The target was a tail assembly chaperone from an uncultured Caudovirales phage, possibly a single domain of the full protein. Its site consisted of helical surfaces and neighbouring loops, with exposed hydrophobic side chains near an acidic stretch.

Target sequence: MATTVYDLLDIELSDGTTITLRPLPIKQLRRFMDVINDMQKTENESEDAAMEIFIKAAMICLQTLRPDLANDKDKFEEVVEIPTMMKILEVVGGLKLTDPNLLGAALVGTN

Starting binder, a 113-residue nanobody: QVQLVESGGGLVQPGRSLRLSCAASGYLFRYLAVAWYRQAPGKQRELVASISSDGDADYADSVKGRFTISRDNGKNTVYLQMNSLKPEDTAVYYCNVPFLNYWGQGTQVTVSS

Predicted structure:
Amino acid sequence: MATTVYDLLDIELSDGTTITLRPLPIKQLRRFMDVINDMQKTENESEDAAMEIFIKAAMICLQTLRPDLANDKDKFEEVVEIPTMMKILEVVGGLKLTDPNLLGAALVGTN
Amino acid sequence: QVQLVESGGGLVQPGRSLRLSCAASGYLFRYLAVAWYRQAPGKQRELVASISSDGDADYADSVKGRFTISRDNGKNTVYLQMNSLKPEDTAVYYCNVPFLNYWGQGTQVTVSS
Repeated sequence: MATTVYDLLDIELSDGTTITLRPLPIKQLRRFMDVINDMQKTENESEDAAMEIFIKAAMICLQTLRPDLANDKDKFEEVVEIPTMMKILEVVGGLKLTDPNLLGAALVGTN
Repeated sequence: QVQLVESGGGLVQPGRSLRLSCAASGYLFRYLAVAWYRQAPGKQRELVASISSDGDADYADSVKGRFTISRDNGKNTVYLQMNSLKPEDTAVYYCNVPFLNYWGQGTQVTVSS
């Protein structure tokens, strides 16, 4: 299937600024996938630990668009609310949840 | 920790309806996609329905038009309304949060003539 992600979704942060989302460069996508794979390997993930992983992944998604947020966790947490963070992960990271089997296969690697 | 508990299963006649619930603890559930799977004896677990955090639903072809997935984020709960049940719907039904690799214990649905 050809990708239909149109990529130029605008989201508003709580400080009133707007970010135009676009796909990650391959280097950043690899970093993102590494973080997500680590989350998938943790069996008894606490919500706090899962939140930290989501934050780390979302900061990677902003590395080019808002390096000030990508490199400052406290600032990221001040202006990025949970629903916004999840949207960033889905749109930029390509985490489509309509087929969990494909997501699991793509993220967990076979041993 | 996220804990998922399914309920609402039972024994019903063909053509009848059941509503399954998946209740979750924690604060992240409402922001995550949820899926229902089912597994009949001797068969592989199969995806039945999924729902995004925004409420967008998707269904396996075998249940389209008969099953409806929905969510109530105020109650931290996802539902599966199963109408027009058939014997081939007999299975243990599991809810799952894919990002957290978490599964409920399952609830048995038996449709017998």

Residues are numbered sequentially along each chain, not by an antibody convention. Every structure and every effect on binding described here came from computational prediction rather than measurement.

At the outset, the binder's CDR1 lay against target E47, M51, F54 and I82, while CDR3 reached target M39, Q40 and L95. Each mutant was built from, and compared with, the best design so far, called the incumbent.

Introduced into CDR3, F99H compromised the predicted affinity. The phenylalanine had nestled among target M39, L95, L97 and L103, with its backbone hydrogen-bonded to Q40. The histidine mutant could not be placed reliably, so its contacts were unknown, but a polar ring plausibly suited these greasy neighbours poorly.

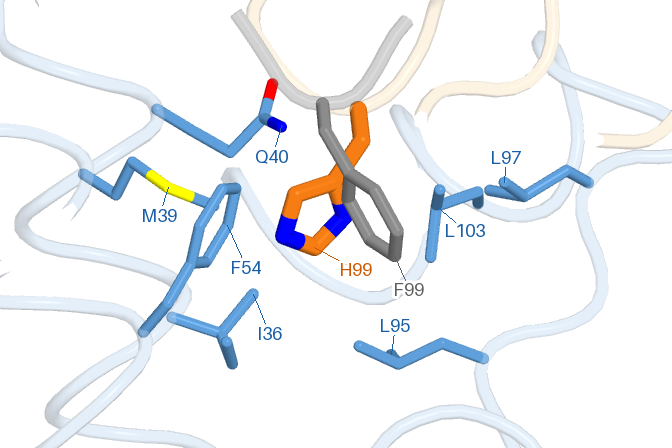
F99H laid onto the earlier pose near target M39, L95 and L97, with the old side chain gray, the new one orange and target residues blue. Here and below, any dashes link polar atoms that lie close in one sampled model; only those that persist from model to model count as bonds in the text.

The pair L28T and P98F was predicted to bind more loosely than the incumbent. In CDR1, L28 had touched target E47 and F54, and in CDR3, P98 had touched target P100. No dependable pose emerged, and the cost of a small polar threonine could not be separated from that of replacing a rigid proline.

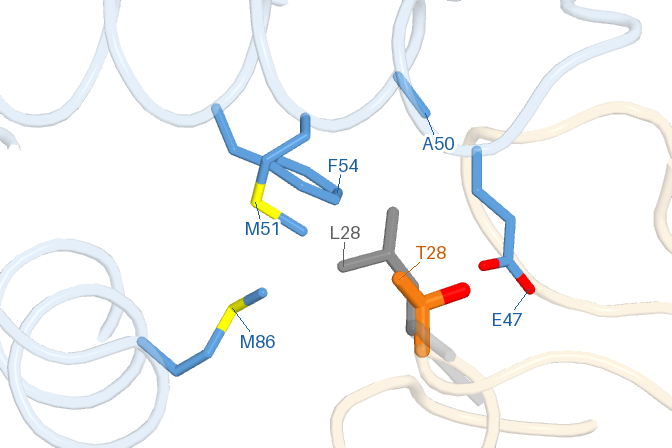
L28T beside target E47, M51 and F54.

Modelling Y27R in CDR1 suggested better binding, and it became the incumbent. The tyrosine had rested against target E47 and M51 and hydrogen-bonded to D48. Arginine kept the backbone bond to E47 and reached I82 instead, while binder L28 gained target M51 and binder W103 gained target E43. A positive charge may have suited this acidic region, although no salt bridge appeared.

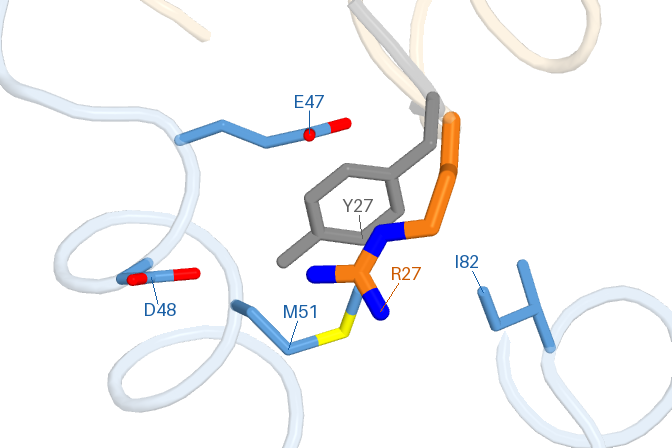
Y27R with target E47, D48, M51 and I82.

For the Y31T mutant, the predicted interface was far weaker. This CDR1 tyrosine had covered target I82, P83 and M86, a nonpolar patch well matched to a broad ring. Threonine was probably too short to cover it, though the mutant gave no trustworthy pose to inspect.

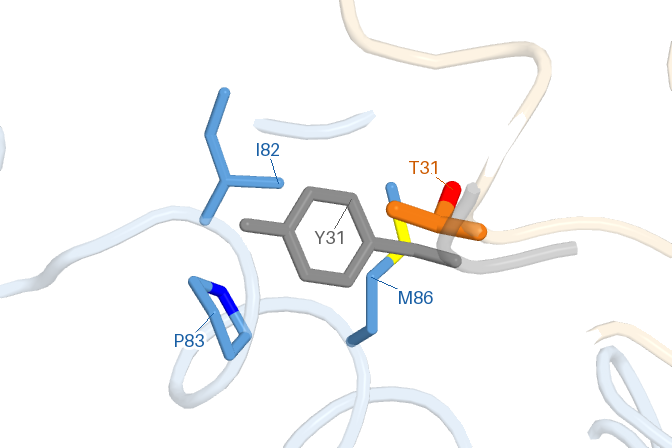
Y31T next to target I82, P83 and M86.

The Y102W mutant was expected to bind more strongly and was carried forward. In CDR3, the tyrosine had touched target N44 and hydrogen-bonded to the backbone of E45 and E47. Tryptophan retained the N44 contact and the E45 bond and lay against E47, while binder L100 gained target A50. The larger ring apparently covered more surface while still donating a hydrogen bond.

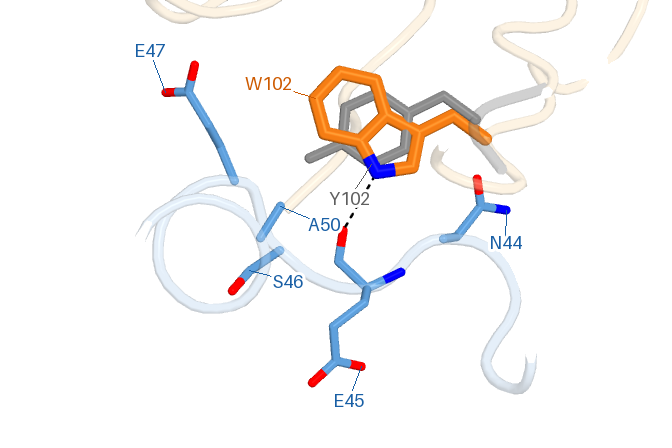
Y102W alongside target N44, E45 and E47.

Placed in CDR3, F99L improved the computed affinity and joined the incumbent. Phenylalanine had by then been touching target I36, M39, F54, L95 and L97, with a backbone bond to Q40. Leucine touched only M39, F54 and L95. Fewer contacts could not explain a gain, but a smaller, still hydrophobic side chain may have fitted more comfortably.

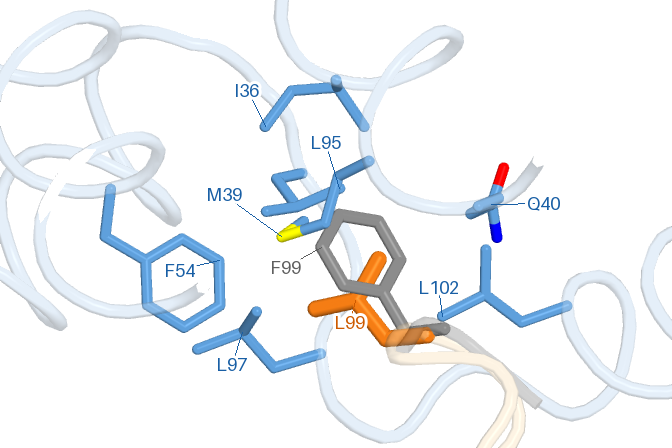
F99L among target M39, F54, L95 and L97.

L28Y came out far looser than the incumbent in the prediction. Leucine had fitted against target E47, A50, M51 and F54, with a backbone bond to E47. Tyrosine lost that bond and M51, reached M39, and the whole binder shifted. A new salt bridge from binder D54 to target K87 did not compensate, and the ring was probably too bulky for the original seat.

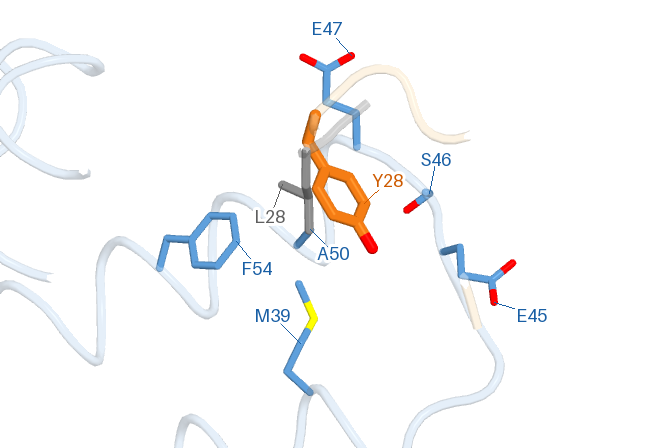
L28Y near target M39, E47, A50 and F54, with the old binder laid onto the new pose.

Modelling A33M with L100I pointed to better binding, and both mutations were kept. In CDR1, A33 had shared a backbone hydrogen bond with target L97, whereas methionine reached target P100. In CDR3, isoleucine preserved leucine's contacts with target M39 and F54 but not A50. Binder S50 and S52 also engaged target P100, and binder L47 met target L102. This mutant alone could not apportion the credit.

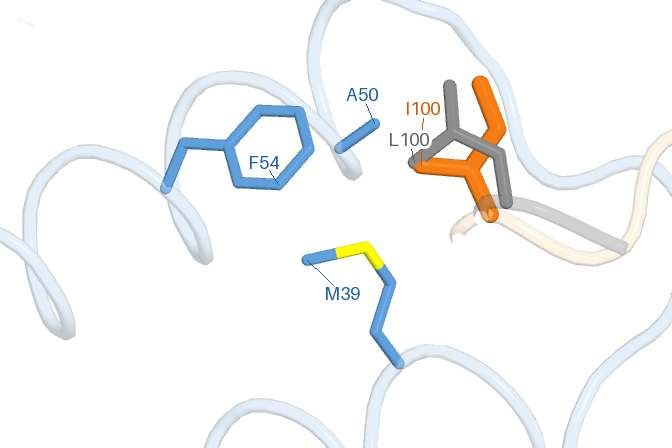
L100I facing target M39, A50 and F54.

With Y31D, the modelled interface bound far worse. Aspartate only grazed target I82, P83 and M86, which tyrosine had covered, and the binder's S50 and S53 lost hydrogen bonds to target P100 and L97. As with threonine, a short polar side chain seemed a poor substitute for the ring on this hydrophobic patch.

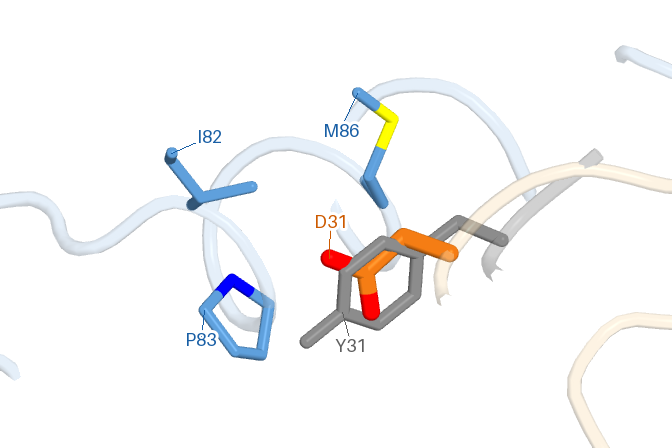
Y31D opposite target I82, P83 and M86.

The S52T mutant was predicted to bind less strongly. This CDR2 serine had touched target T98 and P100, but threonine kept only T98. The hydrogen bonds from binder S50 and S53 to the same target loop disappeared too. Branching so near the backbone may have crowded the loop.

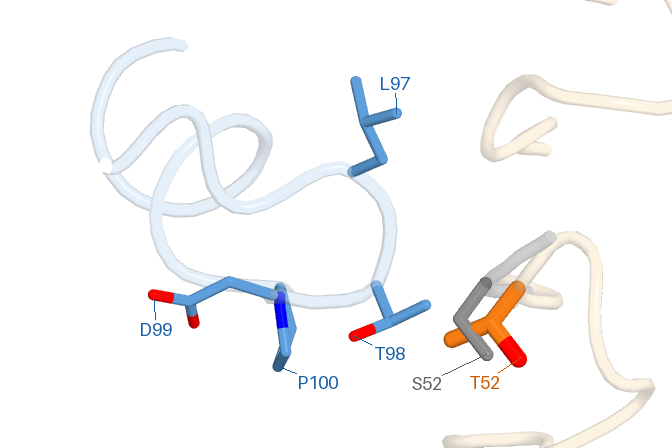
S52T by target L97, T98 and P100.

Introduced together, L28Y and M33H greatly reduced the predicted affinity. They replaced the leucine seated against target A50, M51 and F54 and the methionine touching target P100, and left no credible pose. L28Y had already fared very badly alone, so little could be learned about the histidine.

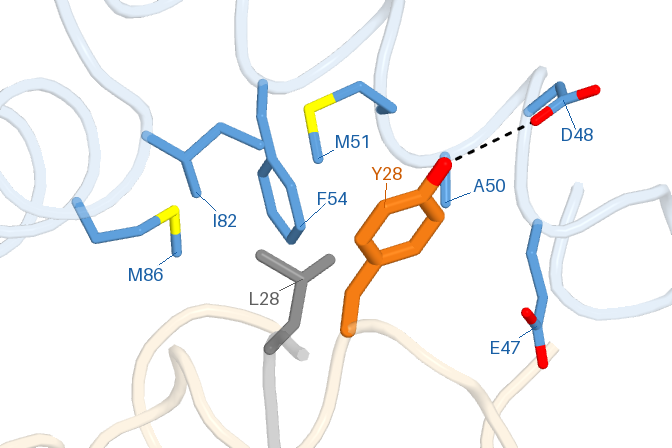
L28Y amid target E47, A50, M51 and F54.

The combination of L28V and P98M was likely looser than the incumbent, according to the model. Valine kept target E47 and F54 but fell short of A50 and M51. Methionine reached target L102, where proline had only brushed Q40, L107 and V108, and binder L99 lost its backbone bond to target Q40. Either mutation could have been responsible.

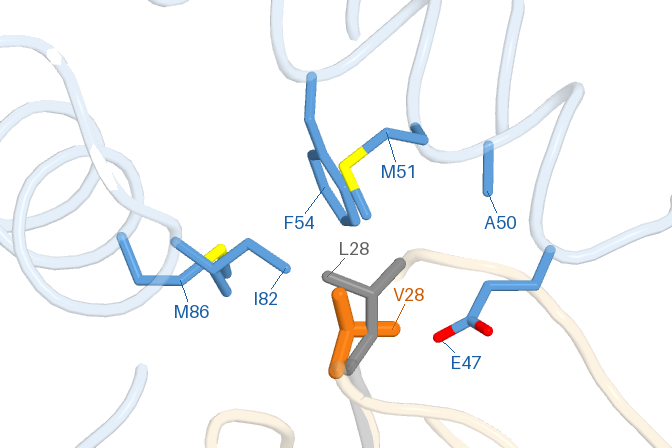
L28V with target E47, A50, M51 and F54.

The prediction for R27Y with D58N suggested poorer binding. The restored tyrosine touched target E47 and M51 as well as I82, yet binder L28 lost target A50. In CDR2, asparagine touched target P100 just as aspartate had. The result agreed with the earlier preference for arginine, although D58N may have contributed.

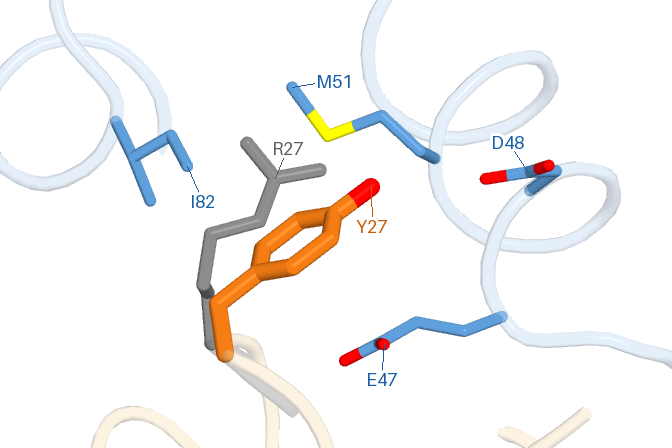
R27Y near target E47, D48, M51 and I82.

For the I100L mutant, the computed interface bound about as well, and the incumbent stayed. Leucine added target A50 to M39 and F54, while binder L99 lost its bond to target Q40. Since the isomers seemed interchangeable, the earlier joint gain probably owed more to A33M.

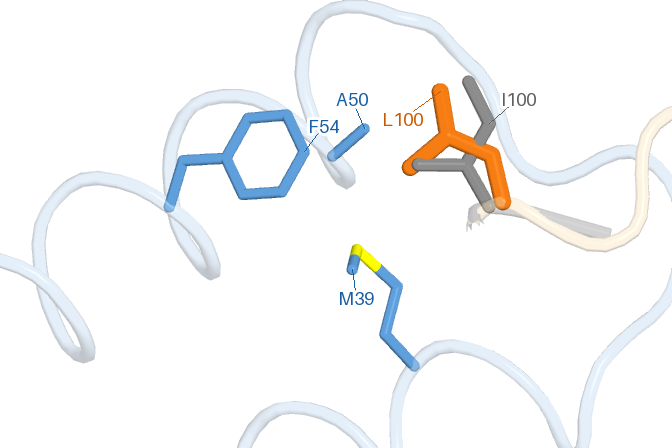
I100L against target M39, A50 and F54.

The L99F mutant was expected to bind far less strongly. Phenylalanine kept target Q40 and L95 but exchanged F54 for L103, and binder S50 and S52 let go of target P100. This reversal reinforced the inference that the position preferred a compact hydrophobic side chain to a ring.

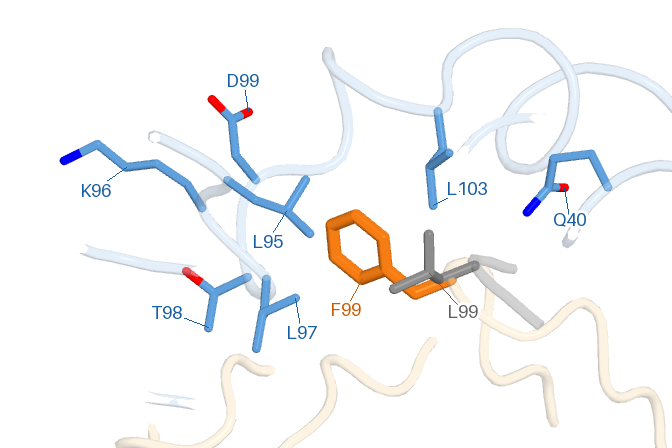
L99F beside target Q40, L95, L97 and L103.

Introduced into CDR1, R27K roughly conserved the predicted affinity, and arginine was retained. Lysine made the same backbone bond to target E47 and the same contact with I82. A long, positively charged side chain seemed to matter more than arginine's particular tip.

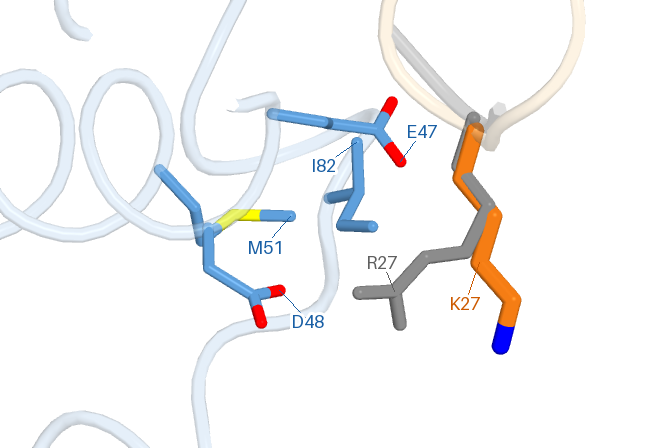
R27K with target E47, D48 and I82.

L28V paired with D58E was modelled as looser than the incumbent. Valine again lost target A50 and M51, while glutamate preserved aspartate's contact with target P100. The recurring loss cast suspicion on the shorter valine, but it was never tested alone.

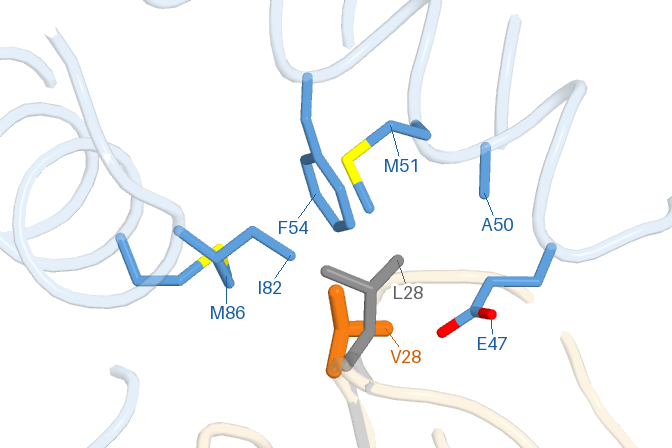
L28V facing target E47, A50, M51 and F54.

Modelling I100F indicated much poorer binding. The ring kept target M39 and F54 and added A50, but elsewhere binder S50 and S52 lost target P100, and binder L47 lost target L102. Where leucine and isoleucine had both fitted, the extra bulk may have tilted the binder away from that loop.

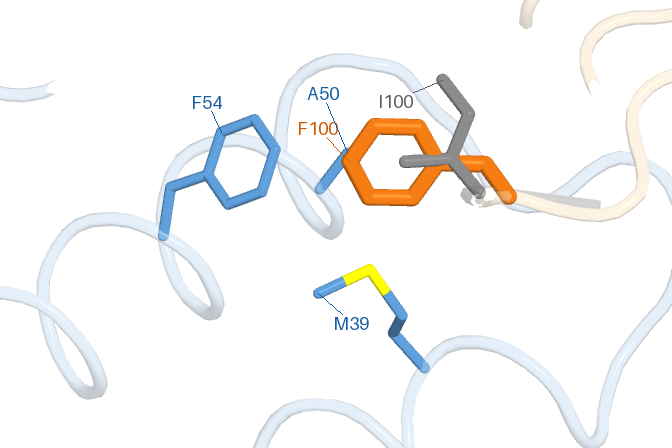
I100F among target M39, A50 and F54.

With S52N, the predicted interface bound about the same, leaving the incumbent in place. Asparagine gave up serine's contact with target P100 but kept T98, hydrogen-bonded to its backbone and reached L102. Unlike threonine, it does not branch at its first side-chain carbon, which may explain why it was tolerated.

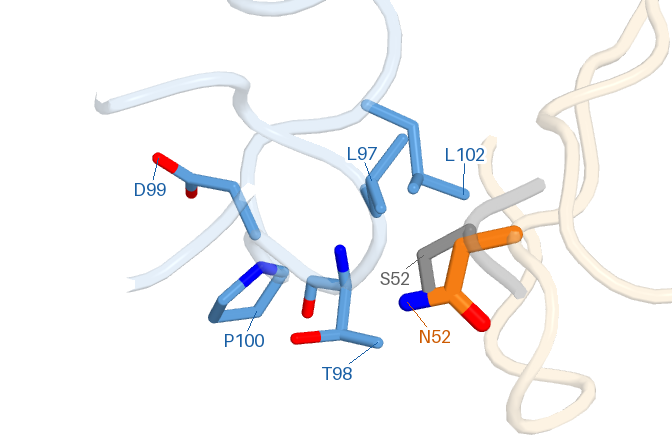
S52N next to target T98, P100 and L102.

The best design overall carried Y27R, A33M, F99L, L100I and Y102W. It was predicted to bind far better than the starting nanobody, with moderate confidence in the modelled interface.

Final sequence: QVQLVESGGGLVQPGRSLRLSCAASGRLFRYLMVAWYRQAPGKQRELVASISSDGDADYADSVKGRFTISRDNGKNTVYLQMNSLKPEDTAVYYCNVPLINWWGQGTQVTVSS

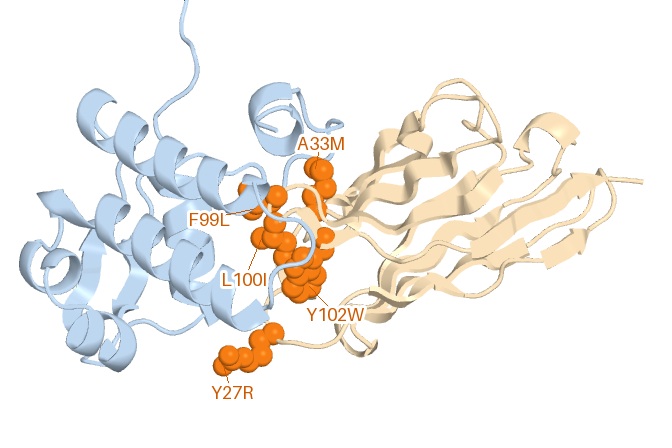
The final complex, with the target pale blue, the binder pale orange and side chains that differ from the start as orange spheres.

For this target, the predictions favored a hydrophobic centre built from medium-sized aliphatic side chains. Binder L28 sat against target A50, M51 and F54, binder L99 against target F54 and L95, and isoleucine or leucine at binder position 100 against target M39 and F54. Large rings were favored at the margins, with binder Y31 over target I82, P83 and M86, and binder W102 along target N44, E45 and E47.

The predictions also favored arginine or lysine at binder position 27, near the acidic stretch, and probably methionine at 33, with serine or asparagine at 52, facing the target loop around T98 and P100. They argued against aromatic rings at binder positions 28, 99 and 100, short polar residues at 31, threonine at 52 and, less certainly, anything smaller than leucine at 28.